Student: Which surface of the target, a DUF2202 domain-containing protein from Methylacidimicrobium tartarophylax, does this minibinder cover?

The target is: MPIGAIGKDFEITDTQPLTEAERQGLAEALDDEYKTRATYARVIEDFGGVRAFVNIVEAEKRYISALLGLFERYDIAPPSDRWTGAPPRFLSLLEACNKAVQAETDNVAIYDRVLKTSTRADILSVYHAWREASLDRHLPAFRRCAERKGQ

The starting binder is: MSEEEKKKDKKKLVELMKKRAKKLLPKLPPQDRDILEFAYEAFVNAPLDEYRKRFKLLFELVKEFEEEVEKKR

Co-folded model of the target and the binder:
Amino acid sequence: MPIGAIGKDFEITDTQPLTEAERQGLAEALDDEYKTRATYARVIEDFGGVRAFVNIVEAEKRYISALLGLFERYDIAPPSDRWTGAPPRFLSLLEACNKAVQAETDNVAIYDRVLKTSTRADILSVYHAWREASLDRHLPAFRRCAERKGQ
Amino acid sequence: MSEEEKKKDKKKLVELMKKRAKKLLPKLPPQDRDILEFAYEAFVNAPLDEYRKRFKLLFELVKEFEEEVEKKR
Repeated sequence: MPIGAIGKDFEITDTQPLTEAERQGLAEALDDEYKTRATYARVIEDFGGVRAFVNIVEAEKRYISALLGLFERYDIAPPSDRWTGAPPRFLSLLEACNKAVQAETDNVAIYDRVLKTSTRADILSVYHAWREASLDRHLPAFRRCAERKGQ
Repeated sequence: MSEEEKKKDKKKLVELMKKRAKKLLPKLPPQDRDILEFAYEAFVNAPLDEYRKRFKLLFELVKEFEEEVEKKR
């Protein structure tokens, strides 16, 4: 084997720089998750440990860790967390549940867009997992929350 | 492929990747563990009309991480 062929295996290492669209997609995803985490944590602080908010804010921490892992893998700077310290507040738990339904709906829309920006297995896998979590688990949980509190 | 055949095939692939991921996870740094766990979740929870595509992504990712682990000293 020629020695020069060994030194040109960029696709094997998968260390090629992200496109601007990929970088912007990751940045948009992370900013949204910082917002969601901060919002749900504030609801818990204000209204107590409602199960949907407690469970989903814990899942948010793991997802943010995965997103930060992607920034590290591709050697790009993540956006700063602009939401801790200034999250939205709500007048009632019913209002919070309704807004959480909206937030998770908006999450699904974000991931529908950012899934189109990349073909990379690590990025696509993380986007798919969270989009499906929002659609199939978080939305129903917050809808149930809204139903119970609207009584 | 019938819906029942797809469920059976998916279950087989889930067990295959579970074994491979279990071996790999303790060798990864914490953030990479989260990435792999989410990739496995995306496959396990994939709709029946998408599970093969999710499997391909998970398989590629597992190979990537295995190579990275092997290259570290």

Tutor: A mostly helical patch, around target residues Arg62 to Arg73 and Ala121 to Arg137, met by the binder's second and third helices. All structures and outcomes here are computer predictions, not measurements. Each round substitutes binder residues in the running best.

Student: Binder Leu61 rests against target Asp122. Is p.Leu61Arg predicted to strengthen or weaken the complex?

Tutor: To weaken it greatly, leaving no reliable pose. Pairing with aspartate sounds attractive, but arginine may be too long for this spot.

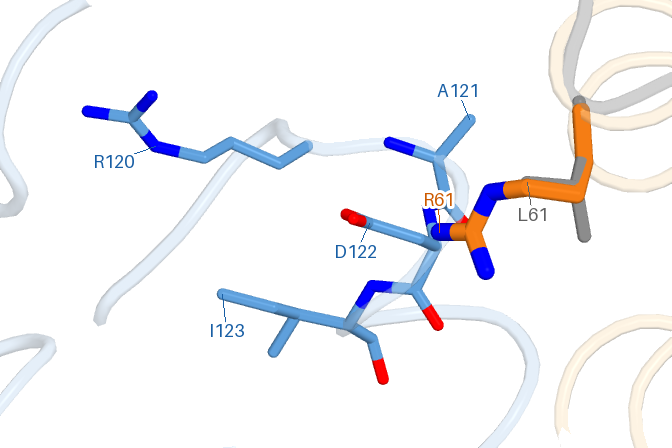
The binder's p.Leu61Arg, overlaid on the earlier pose near Ala121 and Asp122, with the old side chain gray, the new orange and target residues blue. Only one of the repeated predictions is pictured each time, with dashes for its possible hydrogen bonds; the text goes by what most predictions agree on, which may be fewer bonds.

Student: Leu57 lies on target Ala121 and Leu124. Can p.Leu57Val be regarded as beneficial?

Tutor: No, it is predicted to be highly detrimental, with no dependable docking. Valine branches close to the backbone, which may suit this helical position poorly.

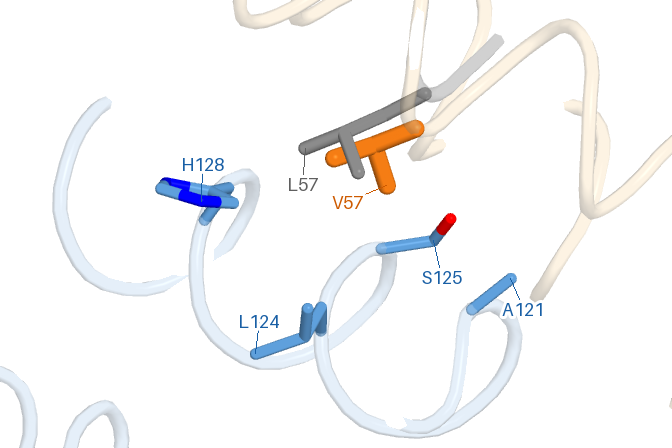
The substitution p.Leu57Val beside target Ala121 and Leu124.

Student: Ala42 meets target His128 and Ala129, Pro47 grazes Glu132, and Phe65 leans on Arg73. Do p.Ala42Val, p.Pro47Val and p.Phe65Leu reduce affinity?

Tutor: Yes, predicted affinity falls sharply, and the placement becomes uncertain. Crowding at position 42 is one possibility, but none is tested alone.

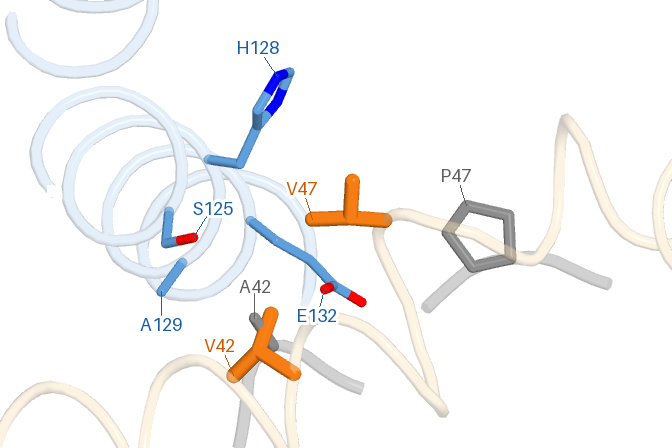
The substitutions p.Ala42Val and p.Pro47Val near target His128, Ala129 and Glu132.

Student: Neither Ala46 nor Lys71 touches the target steadily. What do p.Ala46Val and p.Lys71Ile do to the complex?

Tutor: They weaken it greatly in the model, and no credible pose emerges. The contacts don't explain why.

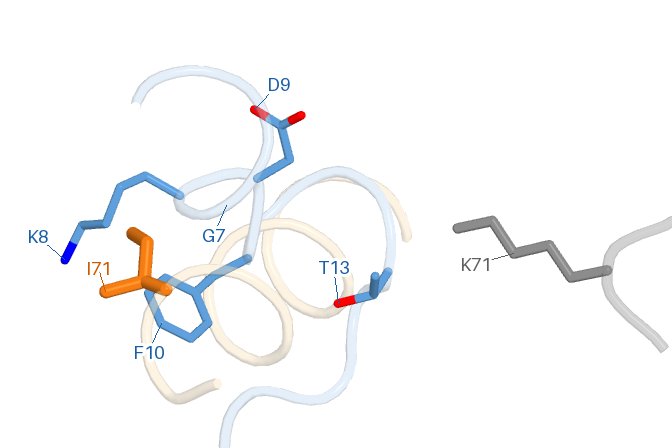
The substitution p.Lys71Ile, overlaid on the earlier pose near target Asp9, Phe10 and Thr13.

Student: Phe59, in the third helix, also lacks a steady target contact. Is p.Phe59Val beneficial?

Tutor: Yes, it is predicted to help, and joins the running best. Valine makes no steady contact either, so any effect is presumably indirect, perhaps through the binder's own packing.

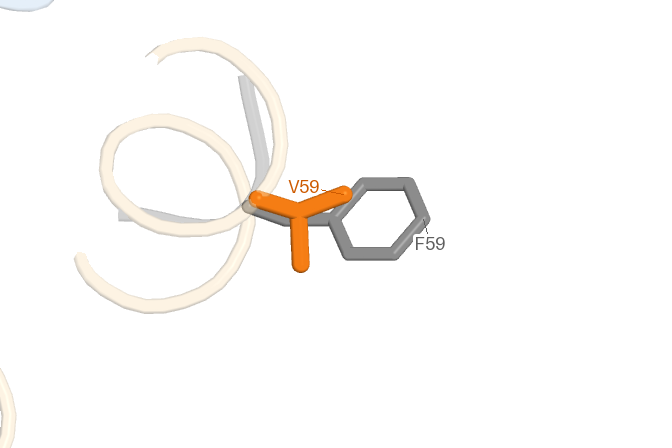
The substitution p.Phe59Val, with no target residue close enough to draw.

Student: Asp32 only brushes target Arg73. Does p.Asp32Asn lower affinity?

Tutor: No, predicted affinity stays about level, so it is not kept. Asparagine brushes Arg73 too, suggesting that the charge contributes little here.

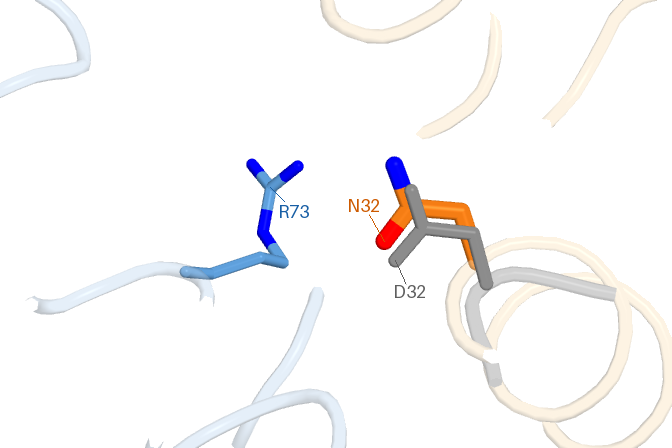
The substitution p.Asp32Asn beside target Arg73.

Student: Gln31 lies against target Leu68 and Gly69, Ala42 against His128 and Ala129, and Glu60 against Ala121. Do p.Gln31Val, p.Ala42Glu and p.Glu60Lys strengthen or weaken the complex?

Tutor: They weaken the modelled complex considerably. Lys60 gains a hydrogen bond to the target's Thr119 backbone, but Val31 loses Leu68, and Glu42 sits near the like-charged Glu132. Binder Asp34 also loses its hydrogen bond to target Ser65. Repulsion and lost packing may both contribute.

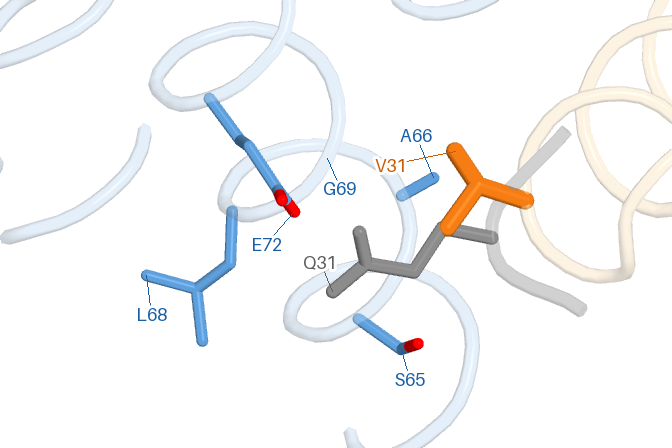
The substitution p.Gln31Val near target Leu68 and Gly69.

Student: Asp34 hydrogen-bonds to target Ser65, Ala39 skims Ser125, and Arg54 hydrogen-bonds to His128 and forms a salt bridge with Glu132. Do p.Asp34Arg, p.Ala39Gly and p.Arg54Lys help engagement?

Tutor: No, they are predicted to harm it badly, with no settled pose. Arg34 might repel target Arg62, glycine can loosen a helix, and lysine offers fewer hydrogen bonds, but the effects cannot be separated.

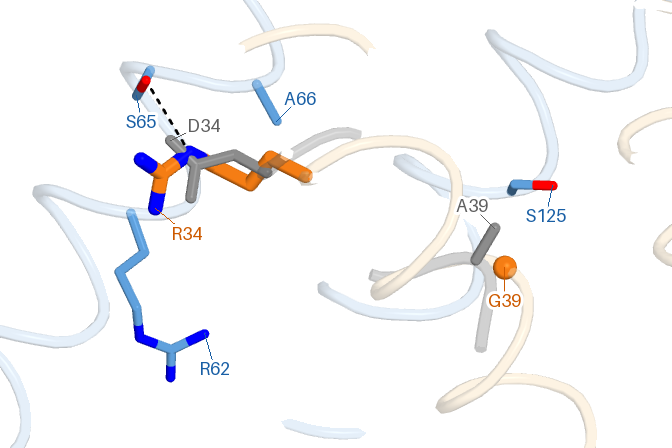
The substitutions p.Asp34Arg and p.Ala39Gly near target Arg62, Ser65 and Ser125.

Student: Arg54 holds target His128 and Glu132, while Glu68 pairs with Arg73 and Lys71 now with Asp14. Do p.Arg54His, p.Glu68Phe and p.Lys71Phe reduce affinity?

Tutor: Yes, the predicted drop is steep, and the docking is unresolved. Each removes a charged partner, which plausibly adds up.

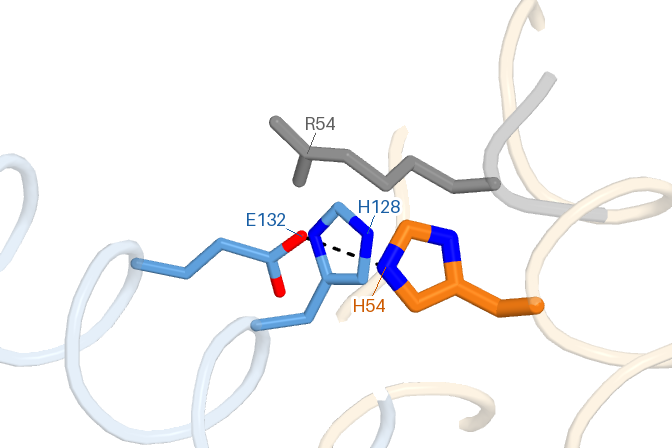
The substitution p.Arg54His beside target His128 and Glu132.

Student: Phe38 nestles among target Arg62, Tyr63, Ala66, Ala129 and Trp130. Leu57 covers Ala121 and Leu124, and Lys71 pairs with Asp14. Is the complex stronger or weaker with p.Phe38Arg, p.Leu57Phe and p.Lys71Ala?

Tutor: Much weaker by prediction, without a trustworthy pose. A positive charge in that largely nonpolar pocket, next to Arg62, is a likely cause, though not an isolated one.

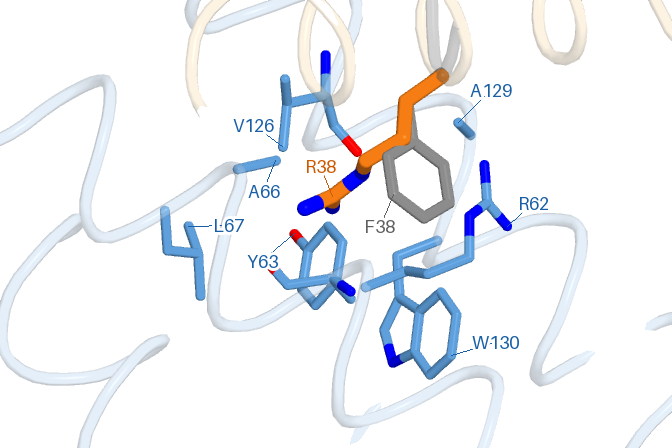
The substitution p.Phe38Arg, overlaid on the earlier pose among target Arg62, Tyr63 and Trp130.

Student: Gln31 touches target Leu68 and Gly69, and Lys72 has no steady partner. Are p.Gln31Arg and p.Lys72Arg beneficial?

Tutor: Yes, the model favors them, and both enter the running best. Arg31 preserves the packing and adds a salt bridge to target Glu72, while binder Arg72 has no steady contact. The bridge is a plausible reason, although the pair shares the credit.

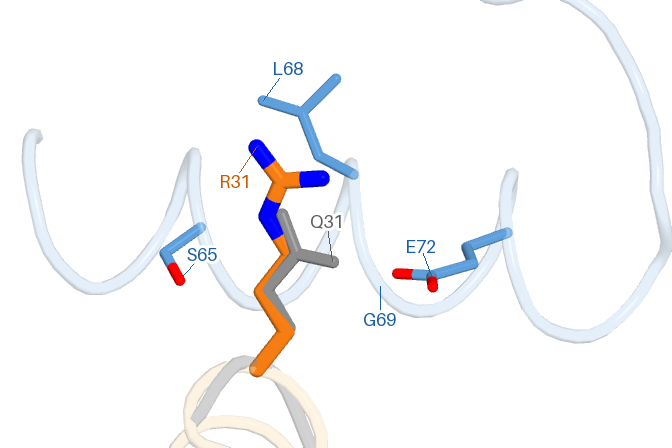
The substitution p.Gln31Arg near target Leu68, Gly69 and Glu72.

Student: Ala42 sits against target His128 and Ala129. Does p.Ala42Ser cost affinity?

Tutor: No, predicted affinity is about the same, and alanine stays. Serine keeps Ala129 but loses His128, and is probably small enough to fit.

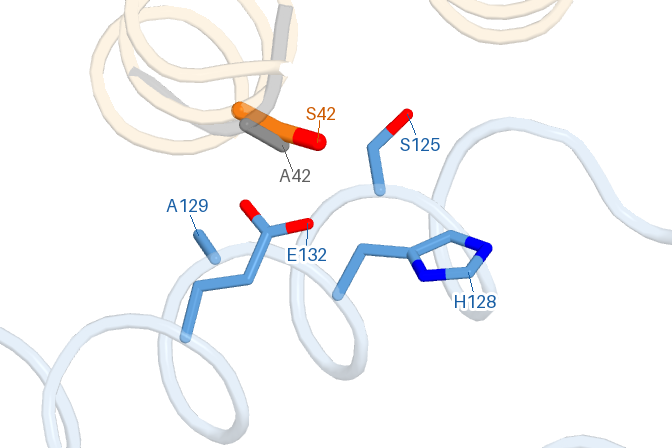
The substitution p.Ala42Ser near target His128 and Ala129.

Student: Back to Leu57, on target Ala121 and Leu124. Does p.Leu57Ala strengthen or weaken the complex?

Tutor: Neither, in the prediction, so leucine remains. Alanine touches only Ala121. Since losing bulk is tolerated, valine's trouble more likely comes from its branching, which helices disfavor.

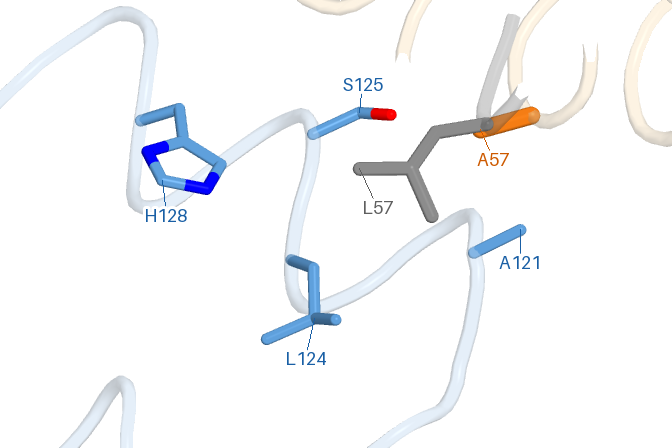
The substitution p.Leu57Ala beside target Ala121 and Leu124.

Student: Arg54 engages target His128 and Glu132, and Phe65 rests on Arg73. Can p.Arg54Asn with p.Phe65Tyr be counted as beneficial?

Tutor: No, the pair is computed to be very detrimental. Tyr65 still rests on Arg73 and Asn54 hydrogen-bonds to both partners, but the salt bridge and the packing on His128 are gone. Arginine's charge and length may matter, though tyrosine could contribute.

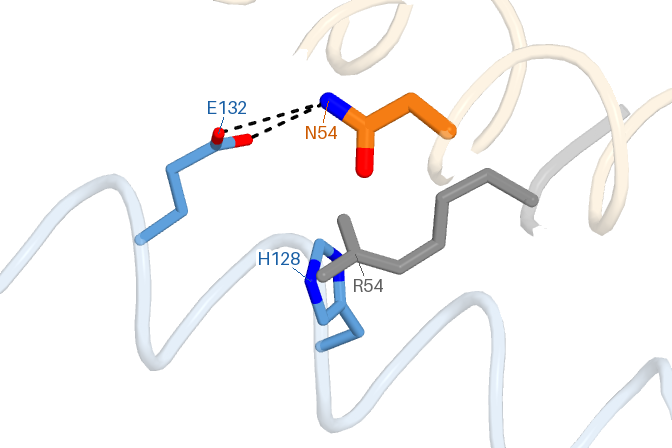
The substitution p.Arg54Asn beside target His128 and Glu132.

Student: Ile35 fits against target Ala66, Gly69, Leu70 and Val126. Leu57 meets Ala121 and Leu124, and Glu60 now just grazes Ala121. Do p.Ile35Leu, p.Leu57Ile and p.Glu60Asp reduce affinity?

Tutor: Yes, by a wide predicted margin. The binder shifts, Leu35 trades its old partners for Asp122, and binder Phe38 loses target Trp130. Ile57 keeps its contacts and adds Ser125, though it branches like valine. Shape seems to matter even among similar side chains.

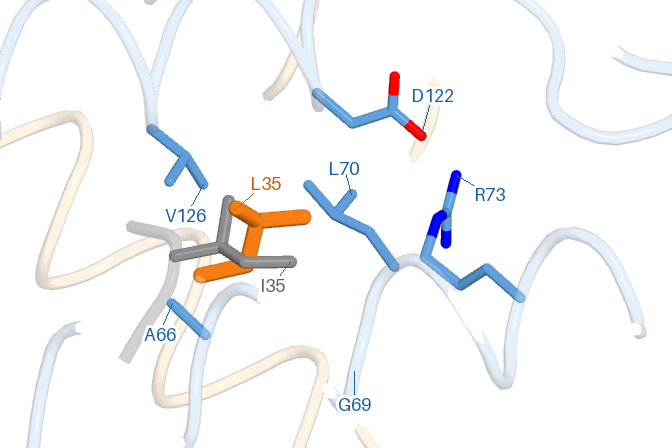
The substitution p.Ile35Leu near target Ala66, Leu70, Asp122 and Val126.

Student: With Ile35 on that same nonpolar patch, does p.Ile35Glu alone tighten or loosen the complex?

Tutor: It loosens the modelled complex drastically, leaving no convincing pose. Burying a carboxylate by target Leu70 and Val126, near acidic Asp122, is probably costly.

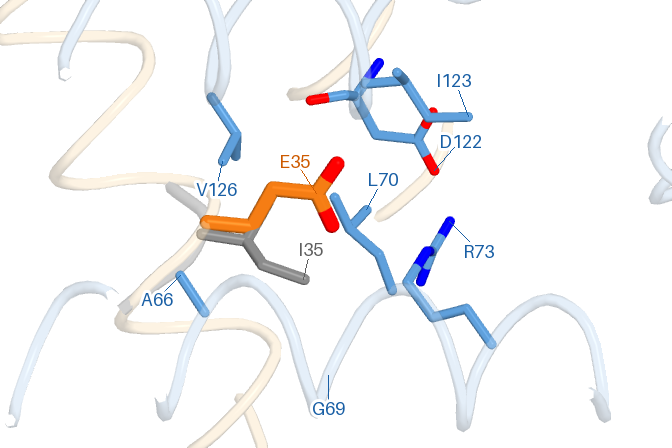
The substitution p.Ile35Glu, overlaid on the earlier pose near target Leu70, Asp122 and Val126.

Student: Ala46, in a loop, now skims target Glu132, and Glu68 pairs with Arg73. Are p.Ala46Arg and p.Glu68Ile helpful?

Tutor: No, they are predicted to hurt substantially. Arg46 forms salt bridges with target Glu132 and Asp136, but Ile68 hardly reaches Arg73, and binder Ile35 loses target Ala66. The new bridges apparently cannot offset the losses.

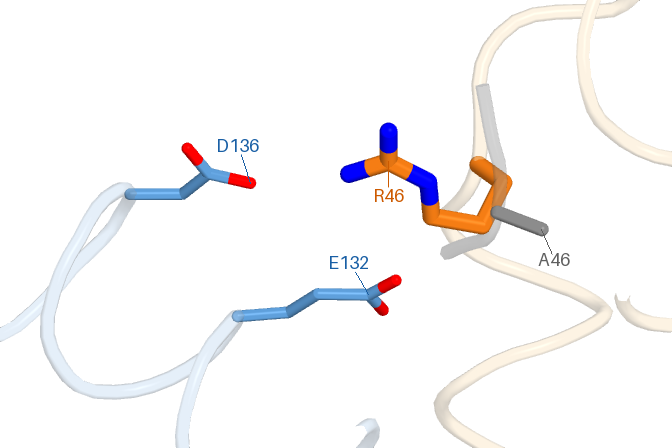
The substitution p.Ala46Arg beside target Glu132 and Asp136.

Student: Asp32 and Glu64 now both pair with target Arg73. Glu64 also lies near Asp122, which Leu61 touches. Do p.Asp32Tyr, p.Leu61Val and p.Glu64Gln reduce affinity?

Tutor: No, they raise predicted affinity, and all are carried forward. Tyr32 lies against Arg73, Gln64 hydrogen-bonds to it, and Val61 meets Ala121 as well as Asp122. Better packing and less repulsion from Asp122 may outweigh the lost salt bridges, including binder Arg31's to target Glu72. No single substitution can be credited.

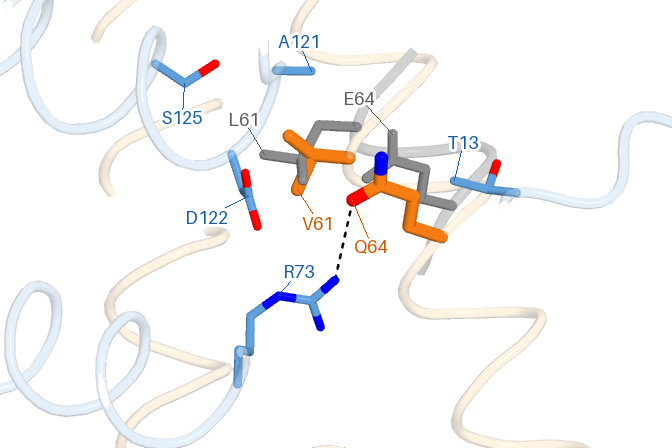
The substitutions p.Leu61Val and p.Glu64Gln near target Arg73, Ala121 and Asp122.

Student: Tyr32 and Gln64 engage target Arg73, and Phe38 fills the pocket by Tyr63 and Trp130. Do p.Tyr32Leu, p.Phe38Ile and p.Gln64Lys strengthen or weaken the complex?

Tutor: They weaken it in the prediction. Leu32 turns to target Phe10, Lys64 scarcely touches Arg73, and Ile38 meets only Tyr63 and Val126. A less filled pocket and a looser hold on Arg73 could each be responsible.

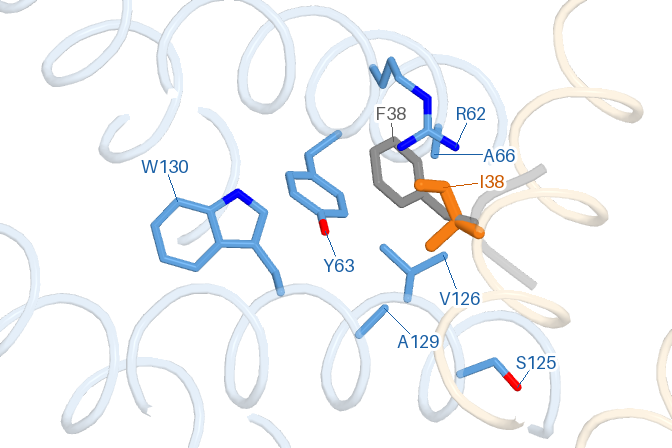
The substitution p.Phe38Ile among target Tyr63, Val126 and Trp130.

Student: Which design comes out best overall?

Tutor: The one carrying p.Gln31Arg, p.Asp32Tyr, p.Phe59Val, p.Leu61Val, p.Glu64Gln and p.Lys72Arg. It is predicted to bind far better than the start, with a confidently modelled interface.

Its sequence is: MSEEEKKKDKKKLVELMKKRAKKLLPKLPPRYRDILEFAYEAFVNAPLDEYRKRFKLLVEVVKQFEEEVEKRR

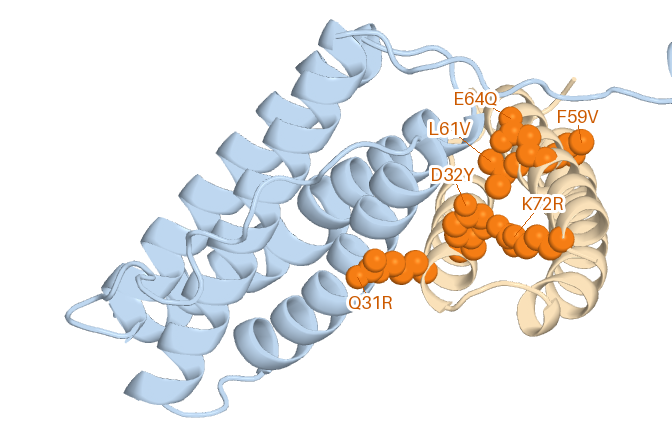
The final complex, with the target pale blue, the binder pale orange and side chains differing from the start as orange spheres.

Student: So what does this target want from a binder?

Tutor: The predictions favor a nonpolar core, with binder Ile35 on target Ala66, Gly69 and Leu70, and aromatic Phe38 by Tyr63 and Trp130. Around it, binder Asp34 hydrogen-bonds to target Ser65, Glu37 and Glu41 pair with Arg62, and Arg54 holds His128 and Glu132. Target Arg73 is surrounded by binder Tyr32, Gln64, Phe65 and Glu68.

They also favor a long side chain at binder position 31, alanine or serine at 42, leucine or alanine at 57, and valine at 59, with a compact nonpolar residue at 61 and a neutral one at 64. They disfavor glutamate at 35, valine at 57 and arginine at 61. Replacing Phe38, Arg54 or Glu68 also looks risky, though that evidence comes only from combined substitutions.